A phenylalanine on a strand of the target, flanked by helices and a loop bearing a tyrosine, marks this binding site on the preprotein translocase subunit SecA from Legionellaceae. The binder is a nanobody of 126 residues.

The target sequence, which may be a single domain: MNDELDSKKMNEMDILRLFYDEMVAQGVTREQVFLSIEEEAAAKLSQKIKAPVSVEDAQKLADICIANEWLERTTADPNYKYLSLTENGLQIVLVNQYT

The starting binder: EVQLVESGGGLVQPGGSLRLSCAASGRISSLYLMAWYRQAPGKGRELVAGIINSGSTDYADSVKGRFTISRDNAKNTLYLQMNSLRPEDTAVYYCVATSRVIIGLSFDDPEFYDYWGQGTLVTVSS

Every structure and outcome here is a computed view of the interface, and none comes from a laboratory measurement. Numbering is sequential along each chain and follows no antibody scheme.

At the start, the binder's CDR3 pairs with the target strand through backbone hydrogen bonds to Q32, F34 and S36, and also reaches the target's K81 and Y82. CDR1 and CDR2 meet target Q26. Each variant is made from, and compared with, the best design so far, called the baseline.

In CDR3, I102 grazes target F34, S36 and Y82, while F107 has no lasting contact. How does I102→F with F107→P rate as a change to predicted binding?

Result: Neutral, most likely. F102 rests on target F34 and Y82, P107 on Y82, and binder L105 on target E38. Binder D109 loses its salt bridge to target K81, and some packing goes too, so gains and losses may cancel. The baseline stays.

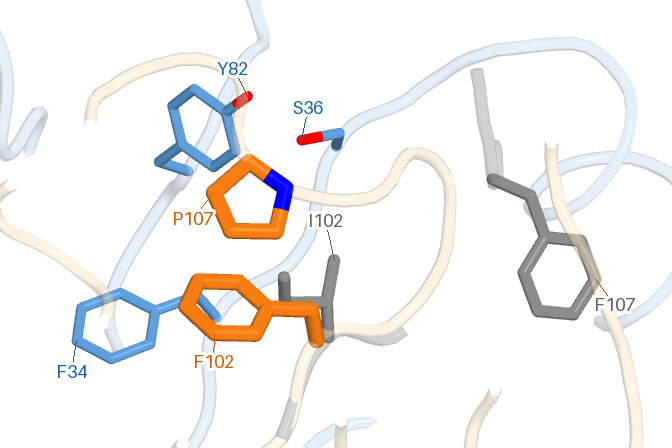
I102→F and F107→P beside target F34, S36 and Y82, with old side chains gray, new ones orange and target residues blue. Only one of the repeated predictions is pictured each time, with dashes for its possible hydrogen bonds; some don't hold up in repeat predictions, and the text doesn't count them.

Y32 in CDR1 lies against target Q26, and L105 in CDR3 brushes target E40. Is the variant with Y32→A and L105→F predicted to be better, worse or tied?

Result: Worse. A32 only skims target V28 and Q32, as F105 does E22 and Q26. Binder N53 loses its hydrogen bond to target Q26, and the salt bridge to target K81 breaks. The tyrosine may help hold the binder against Q26, though either substitution could be responsible.

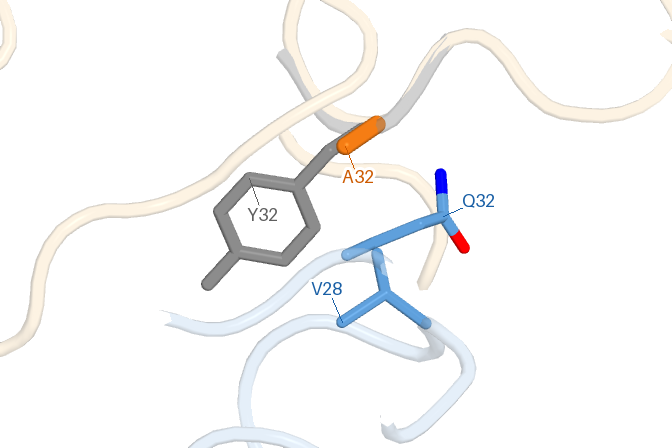
Y32→A near target V28 and Q32, with the old binder laid onto the new pose.

N53 in CDR2 hydrogen-bonds to target Q26, and I103 in CDR3 nestles among target L18, F19, E22, V33, L35 and K44. Is N53→H with I103→F expected to enhance binding?

Result: No, it greatly reduces predicted binding. The binder has no reliable placement, so new contacts cannot be read. A rigid ring may fit poorly in the isoleucine's largely hydrophobic pocket, but the histidine could also contribute.

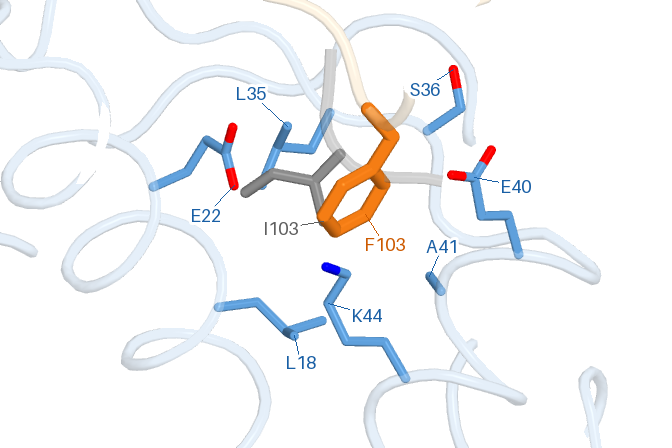
I103→F among target L18, E22, L35 and K44.

Binder Y32 leans on target Q26, and L105 lightly touches target E40. Is the variant with Y32→L and L105→W predicted to bind more tightly than the baseline?

Result: No, less tightly. The binder shifts, with L32 against target V28 and Q32, and W105 just reaching E40 and K44. The hydrogen bonds from binder N53 to target Q26 and from binder I103 to target S36 disappear. Leucine may be a poor stand-in for the ring at Q26, although position 105 has again changed alongside it.

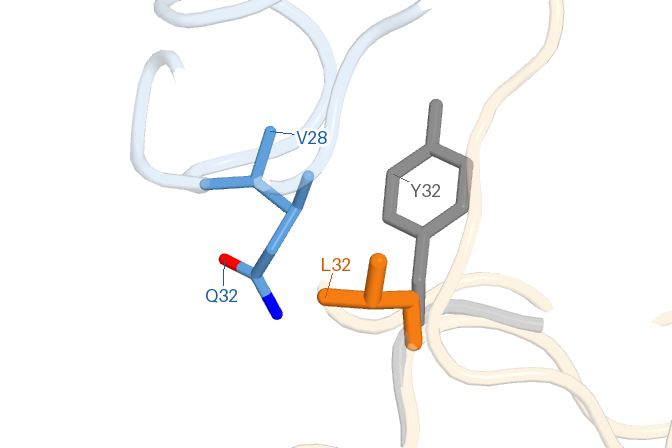
Y32→L near target V28 and Q32, with the old binder overlaid on the new pose.

Binder N53 bonds to target Q26, while I103 fills the pocket beside target L18 and L35. How should N53→Q with I103→A be rated for predicted binding?

Result: Very harmful, most likely. No dependable pose emerges. Alanine would leave much of the pocket empty, and glutamine's extra length may misplace its amide.

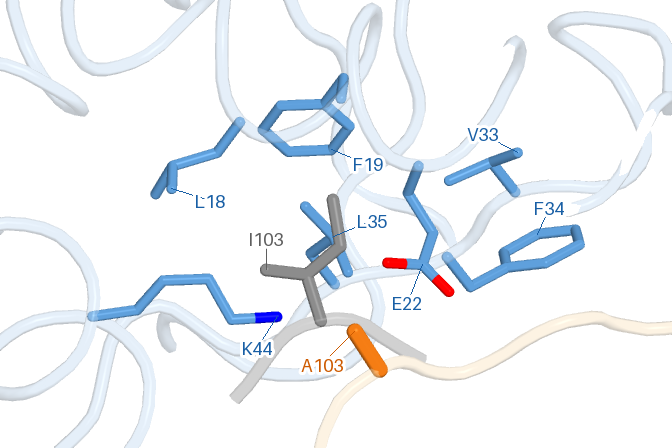
I103→A with target L18, F19, V33 and L35 around it.

R100 in CDR3 lies on target F34 and Y82, and binder N53 has its hydrogen bond to target Q26. Which prediction fits N53→D with R100→Q: better, worse or tie?

Result: Worse. D53 scarcely reaches target Q26, and Q100 keeps F34 but leaves Y82. Binder E111 also loses its backbone hydrogen bond to target Y82. Aspartate lacks asparagine's side-chain hydrogen bond donor, which may explain part of the decline.

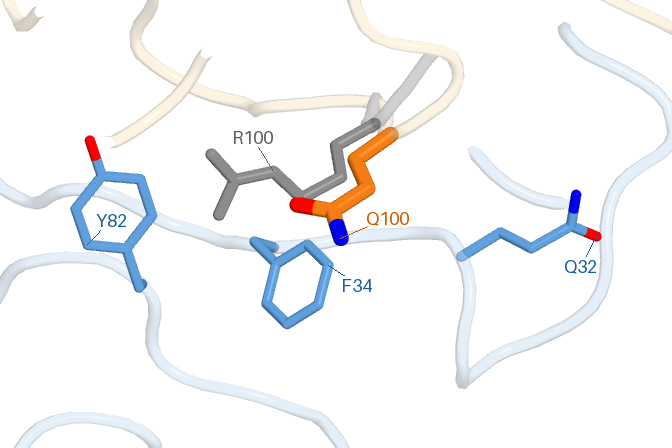
R100→Q beside target Q32, F34 and Y82.

Binder I102 sits loosely by target F34, S36 and Y82, and its neighbour I103 occupies the pocket. Does I102→K with I103→E enhance modelled binding?

Result: No, modelled binding falls sharply, and the binder's position becomes uncertain. Burying a negative charge among hydrophobic side chains, close to target E22, is probably costly. The lysine's share is unknown.

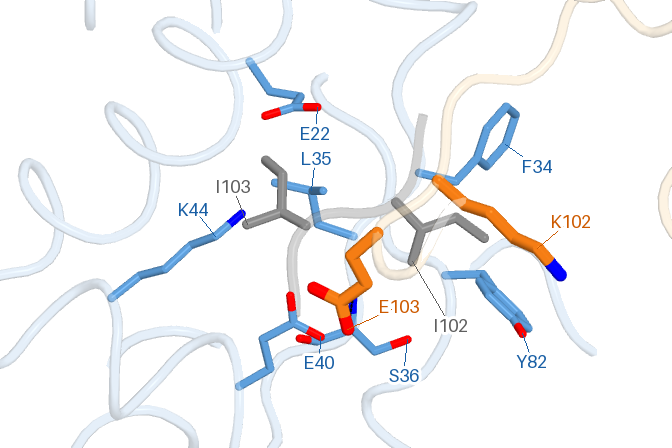
I103→E and I102→K near target E22, F34, L35, K44 and Y82.

Neither L33 in CDR1 nor S99 in CDR3 touches the target consistently. Is the variant with L33→A and S99→R expected to bind more tightly than the baseline?

Result: Yes, more tightly in the prediction, and both substitutions are carried forward. Neither new residue has a stable target contact, so the contacts do not explain the gain. An effect on how the loops sit is possible.

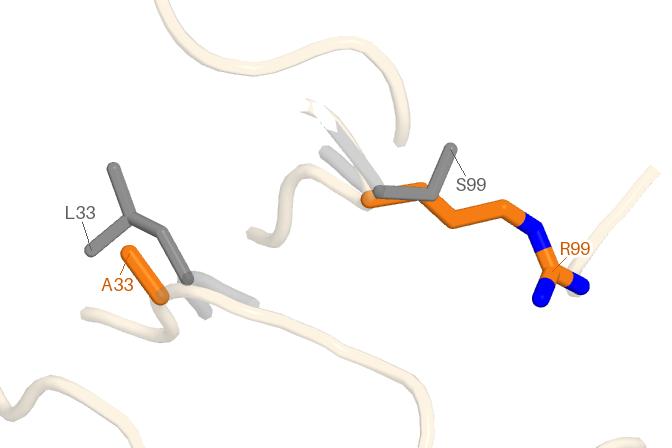
L33→A and S99→R, with no target residue close enough to be drawn.

In this baseline, binder R100 rests on target F34 and Y82, and F112 in CDR3 rests on Y82. How does R100→N with F112→D rate for predicted binding?

Result: Beneficial, most likely, and this becomes the baseline. N100 retains target F34, while D112 stays against Y82 and adds a hydrogen bond to it. Binder S106 also meets target E40. A polar partner may suit the tyrosine, though this pair does not separate the substitutions.

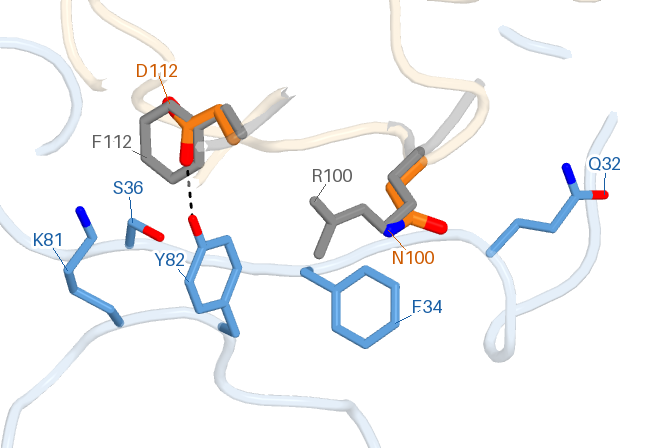
R100→N and F112→D near target F34, K81 and Y82.

Binder I103 contacts target L18, F19, E22, V33 and L35, and E111 in CDR3 makes a backbone hydrogen bond to target Y82. Does I103→Y with E111→W compute as better, worse or a tie?

Result: Far worse. In a shifted pose, Y103 hydrogen-bonds to target E22 and reaches E40, A41 and K44, but leaves F19 and V33. W111 finds no steady partner, and the links from binder D109 to target K81 and from binder D112 to target Y82, a salt bridge and a hydrogen bond, are lost. The tyrosine may be too large to sit as isoleucine does, while tryptophan may unsettle the polar contacts.

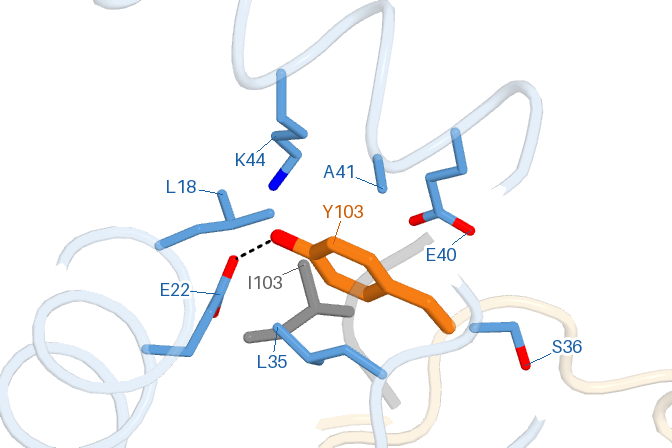
I103→Y among target L18, E22, L35, E40, A41 and K44.

V101 in CDR3 tucks against target E22, Q26 and V33 while its backbone pairs with Q32 and F34. Binder S106 touches target E40. Is V101→T with S106→N predicted to enhance binding?

Result: No, it is predicted to reduce binding greatly, leaving no trustworthy pose. Threonine has nearly valine's shape, so the cost may come from burying a hydroxyl where a methyl fits. An effect of N106 cannot be excluded.

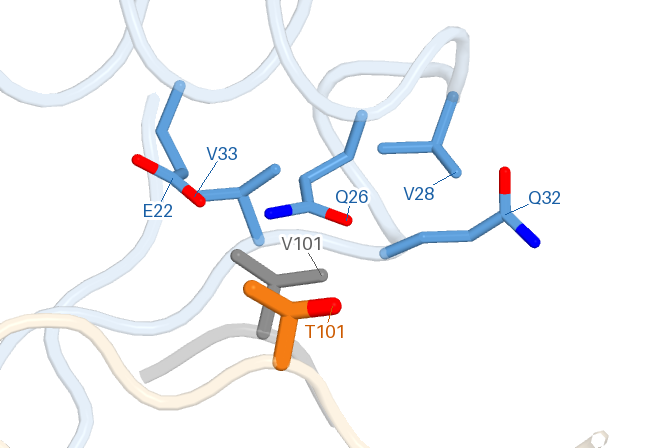
V101→T beside target E22, Q26, V28 and V33.

Binder N100 lies on target F34, and D112 both presses on and hydrogen-bonds to target Y82. Is the variant with N100→R and D112→N modelled to bind more tightly than the baseline?

Result: Yes, tighter binding is predicted, and both substitutions are kept. R100 holds target F34, N112 makes backbone and side-chain hydrogen bonds with Y82, and binder I102 settles against that ring. Binder S106 leaves target E40. With arginine restored, only F112→N separates this design from the baseline that first carried A33 and R99, so the successive gains favor asparagine over phenylalanine here.

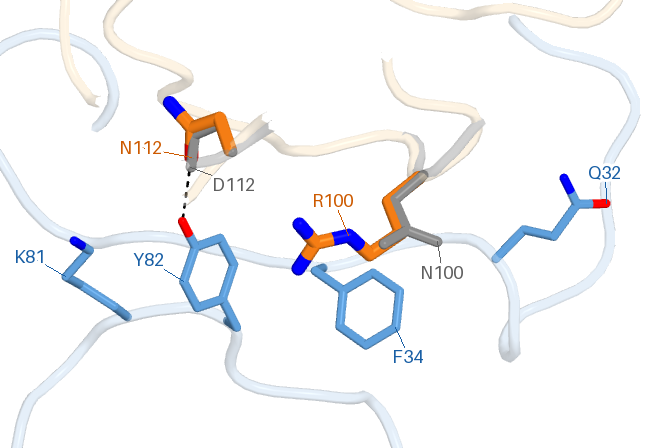
N100→R and D112→N near target F34, K81 and Y82.

Binder V101 fits against target E22, Q26 and V33, and I102 now rests on target Y82. What rating does V101→H with I102→M earn for predicted binding?

Result: Very harmful, most likely. The binder cannot be placed with confidence. Histidine is larger and more polar than valine and may disrupt the strand pairing, though methionine could add to the damage.

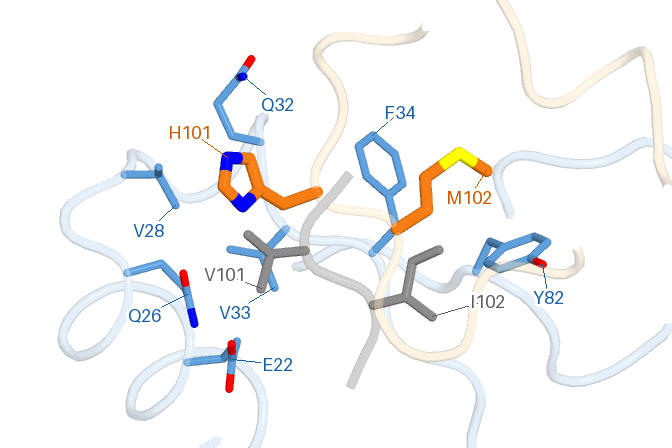
V101→H and I102→M with target E22, Q26, V33, F34 and Y82.

Binder Y32 and V101 both touch target Q26, and V101 also meets target E22 and V33. Is Y32→L with V101→Y predicted to come out better, worse or tied?

Result: Far worse. Y101 keeps the backbone pairing and its contacts with target Q26 and V33, but loses E22. L32 has no lasting contact, and binder N53 no longer bonds to target Q26. The arrangement around Q26 seems to depend on side-chain fit, even when the strand pairing survives.

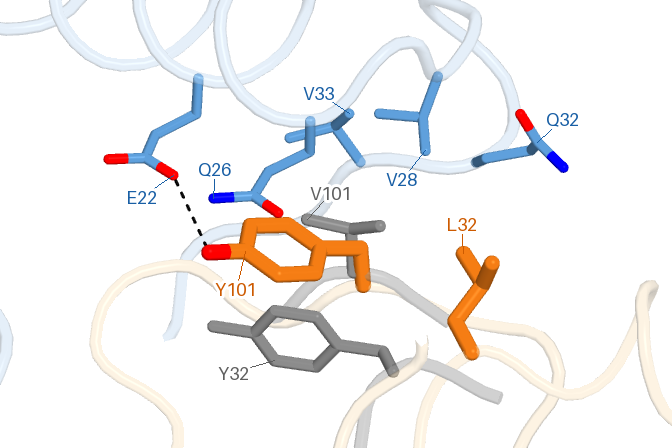
V101→Y and Y32→L near target E22, Q26, V28 and V33.

Binder R100 lies against target F34, and N112 hydrogen-bonds to target Y82. Does R100→N with N112→I enhance computed binding?

Result: No, it reduces computed binding. N100 still touches target F34, but I112 only packs against Y82. Binder E111 loses its salt bridge to target K81 and its backbone bond to Y82. New hydrogen bonds from binder R99 to target Q32 and binder D109 to target Y82 apparently fail to compensate. Since N100 appears in an earlier improved variant, the lost amide at 112 is the likelier cause.

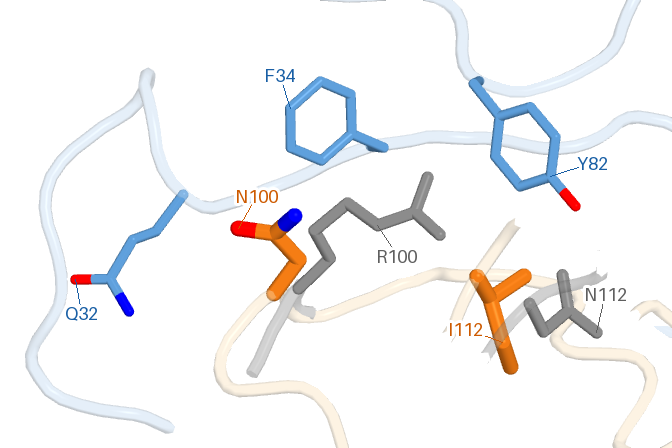
R100→N and N112→I beside target Q32, F34 and Y82.

D109 in CDR3 forms a salt bridge with target K81 but lies near the like-charged target E38, and binder N112 bonds to target Y82. Is the variant with D109→G and N112→S predicted to bind more tightly than the baseline?

Result: No, less tightly. G109 has no regular target contact. S112 keeps a hydrogen bond to target Y82, but the backbone bonds to it from binder positions 111 and 112 are gone. These losses and the missing salt bridge probably outweigh any relief from charge repulsion.

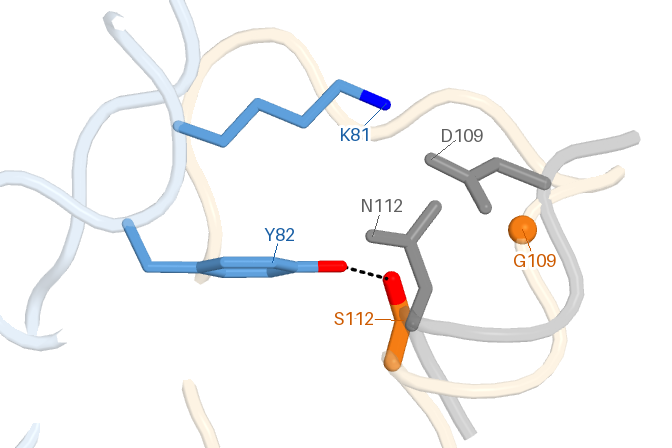
N112→S and D109→G beside target K81 and Y82.

The best design overall carries L33→A, S99→R and F112→N. It ranks far above the start, and its interface is predicted with confidence.

Its sequence: EVQLVESGGGLVQPGGSLRLSCAASGRISSLYAMAWYRQAPGKGRELVAGIINSGSTDYADSVKGRFTISRDNAKNTLYLQMNSLRPEDTAVYYCVATRRVIIGLSFDDPENYDYWGQGTLVTVSS

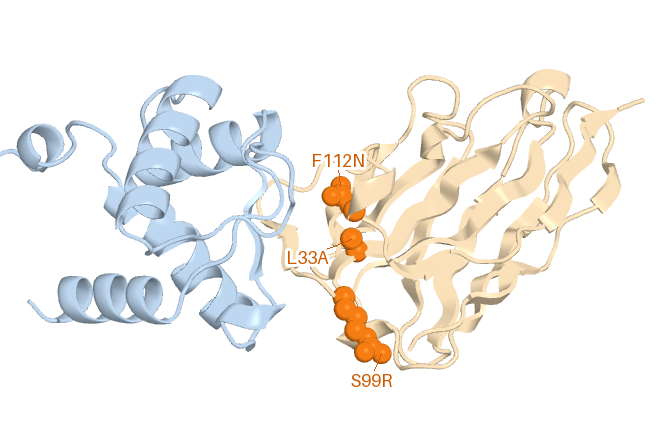
The whole final complex, with the target pale blue, the binder pale orange and side chains that differ from the start as orange spheres.

What does this target want from a binder? The predictions favor a CDR3 that pairs its backbone with target Q32, F34 and S36 and presents branched hydrophobic side chains, valine at 101 and isoleucine at 103. Every variant that alters either one fares far worse, though each also carries a second substitution. Binder Y32 and N53 are favored around target Q26, while position 102 can accept isoleucine or, alongside P107, phenylalanine.

At the target's K81 and Y82, the predictions favor polar partners: acidic binder residues at 109 and 111 and asparagine at 112, with R100 lying on nearby target F34. They also favor binder A33 and R99 as a pair, for reasons the contacts leave open. They argue against rings or polar groups at 101, against rings, charge or a much smaller side chain at 103, and against giving up the polar bonds to target Q26, K81 and Y82.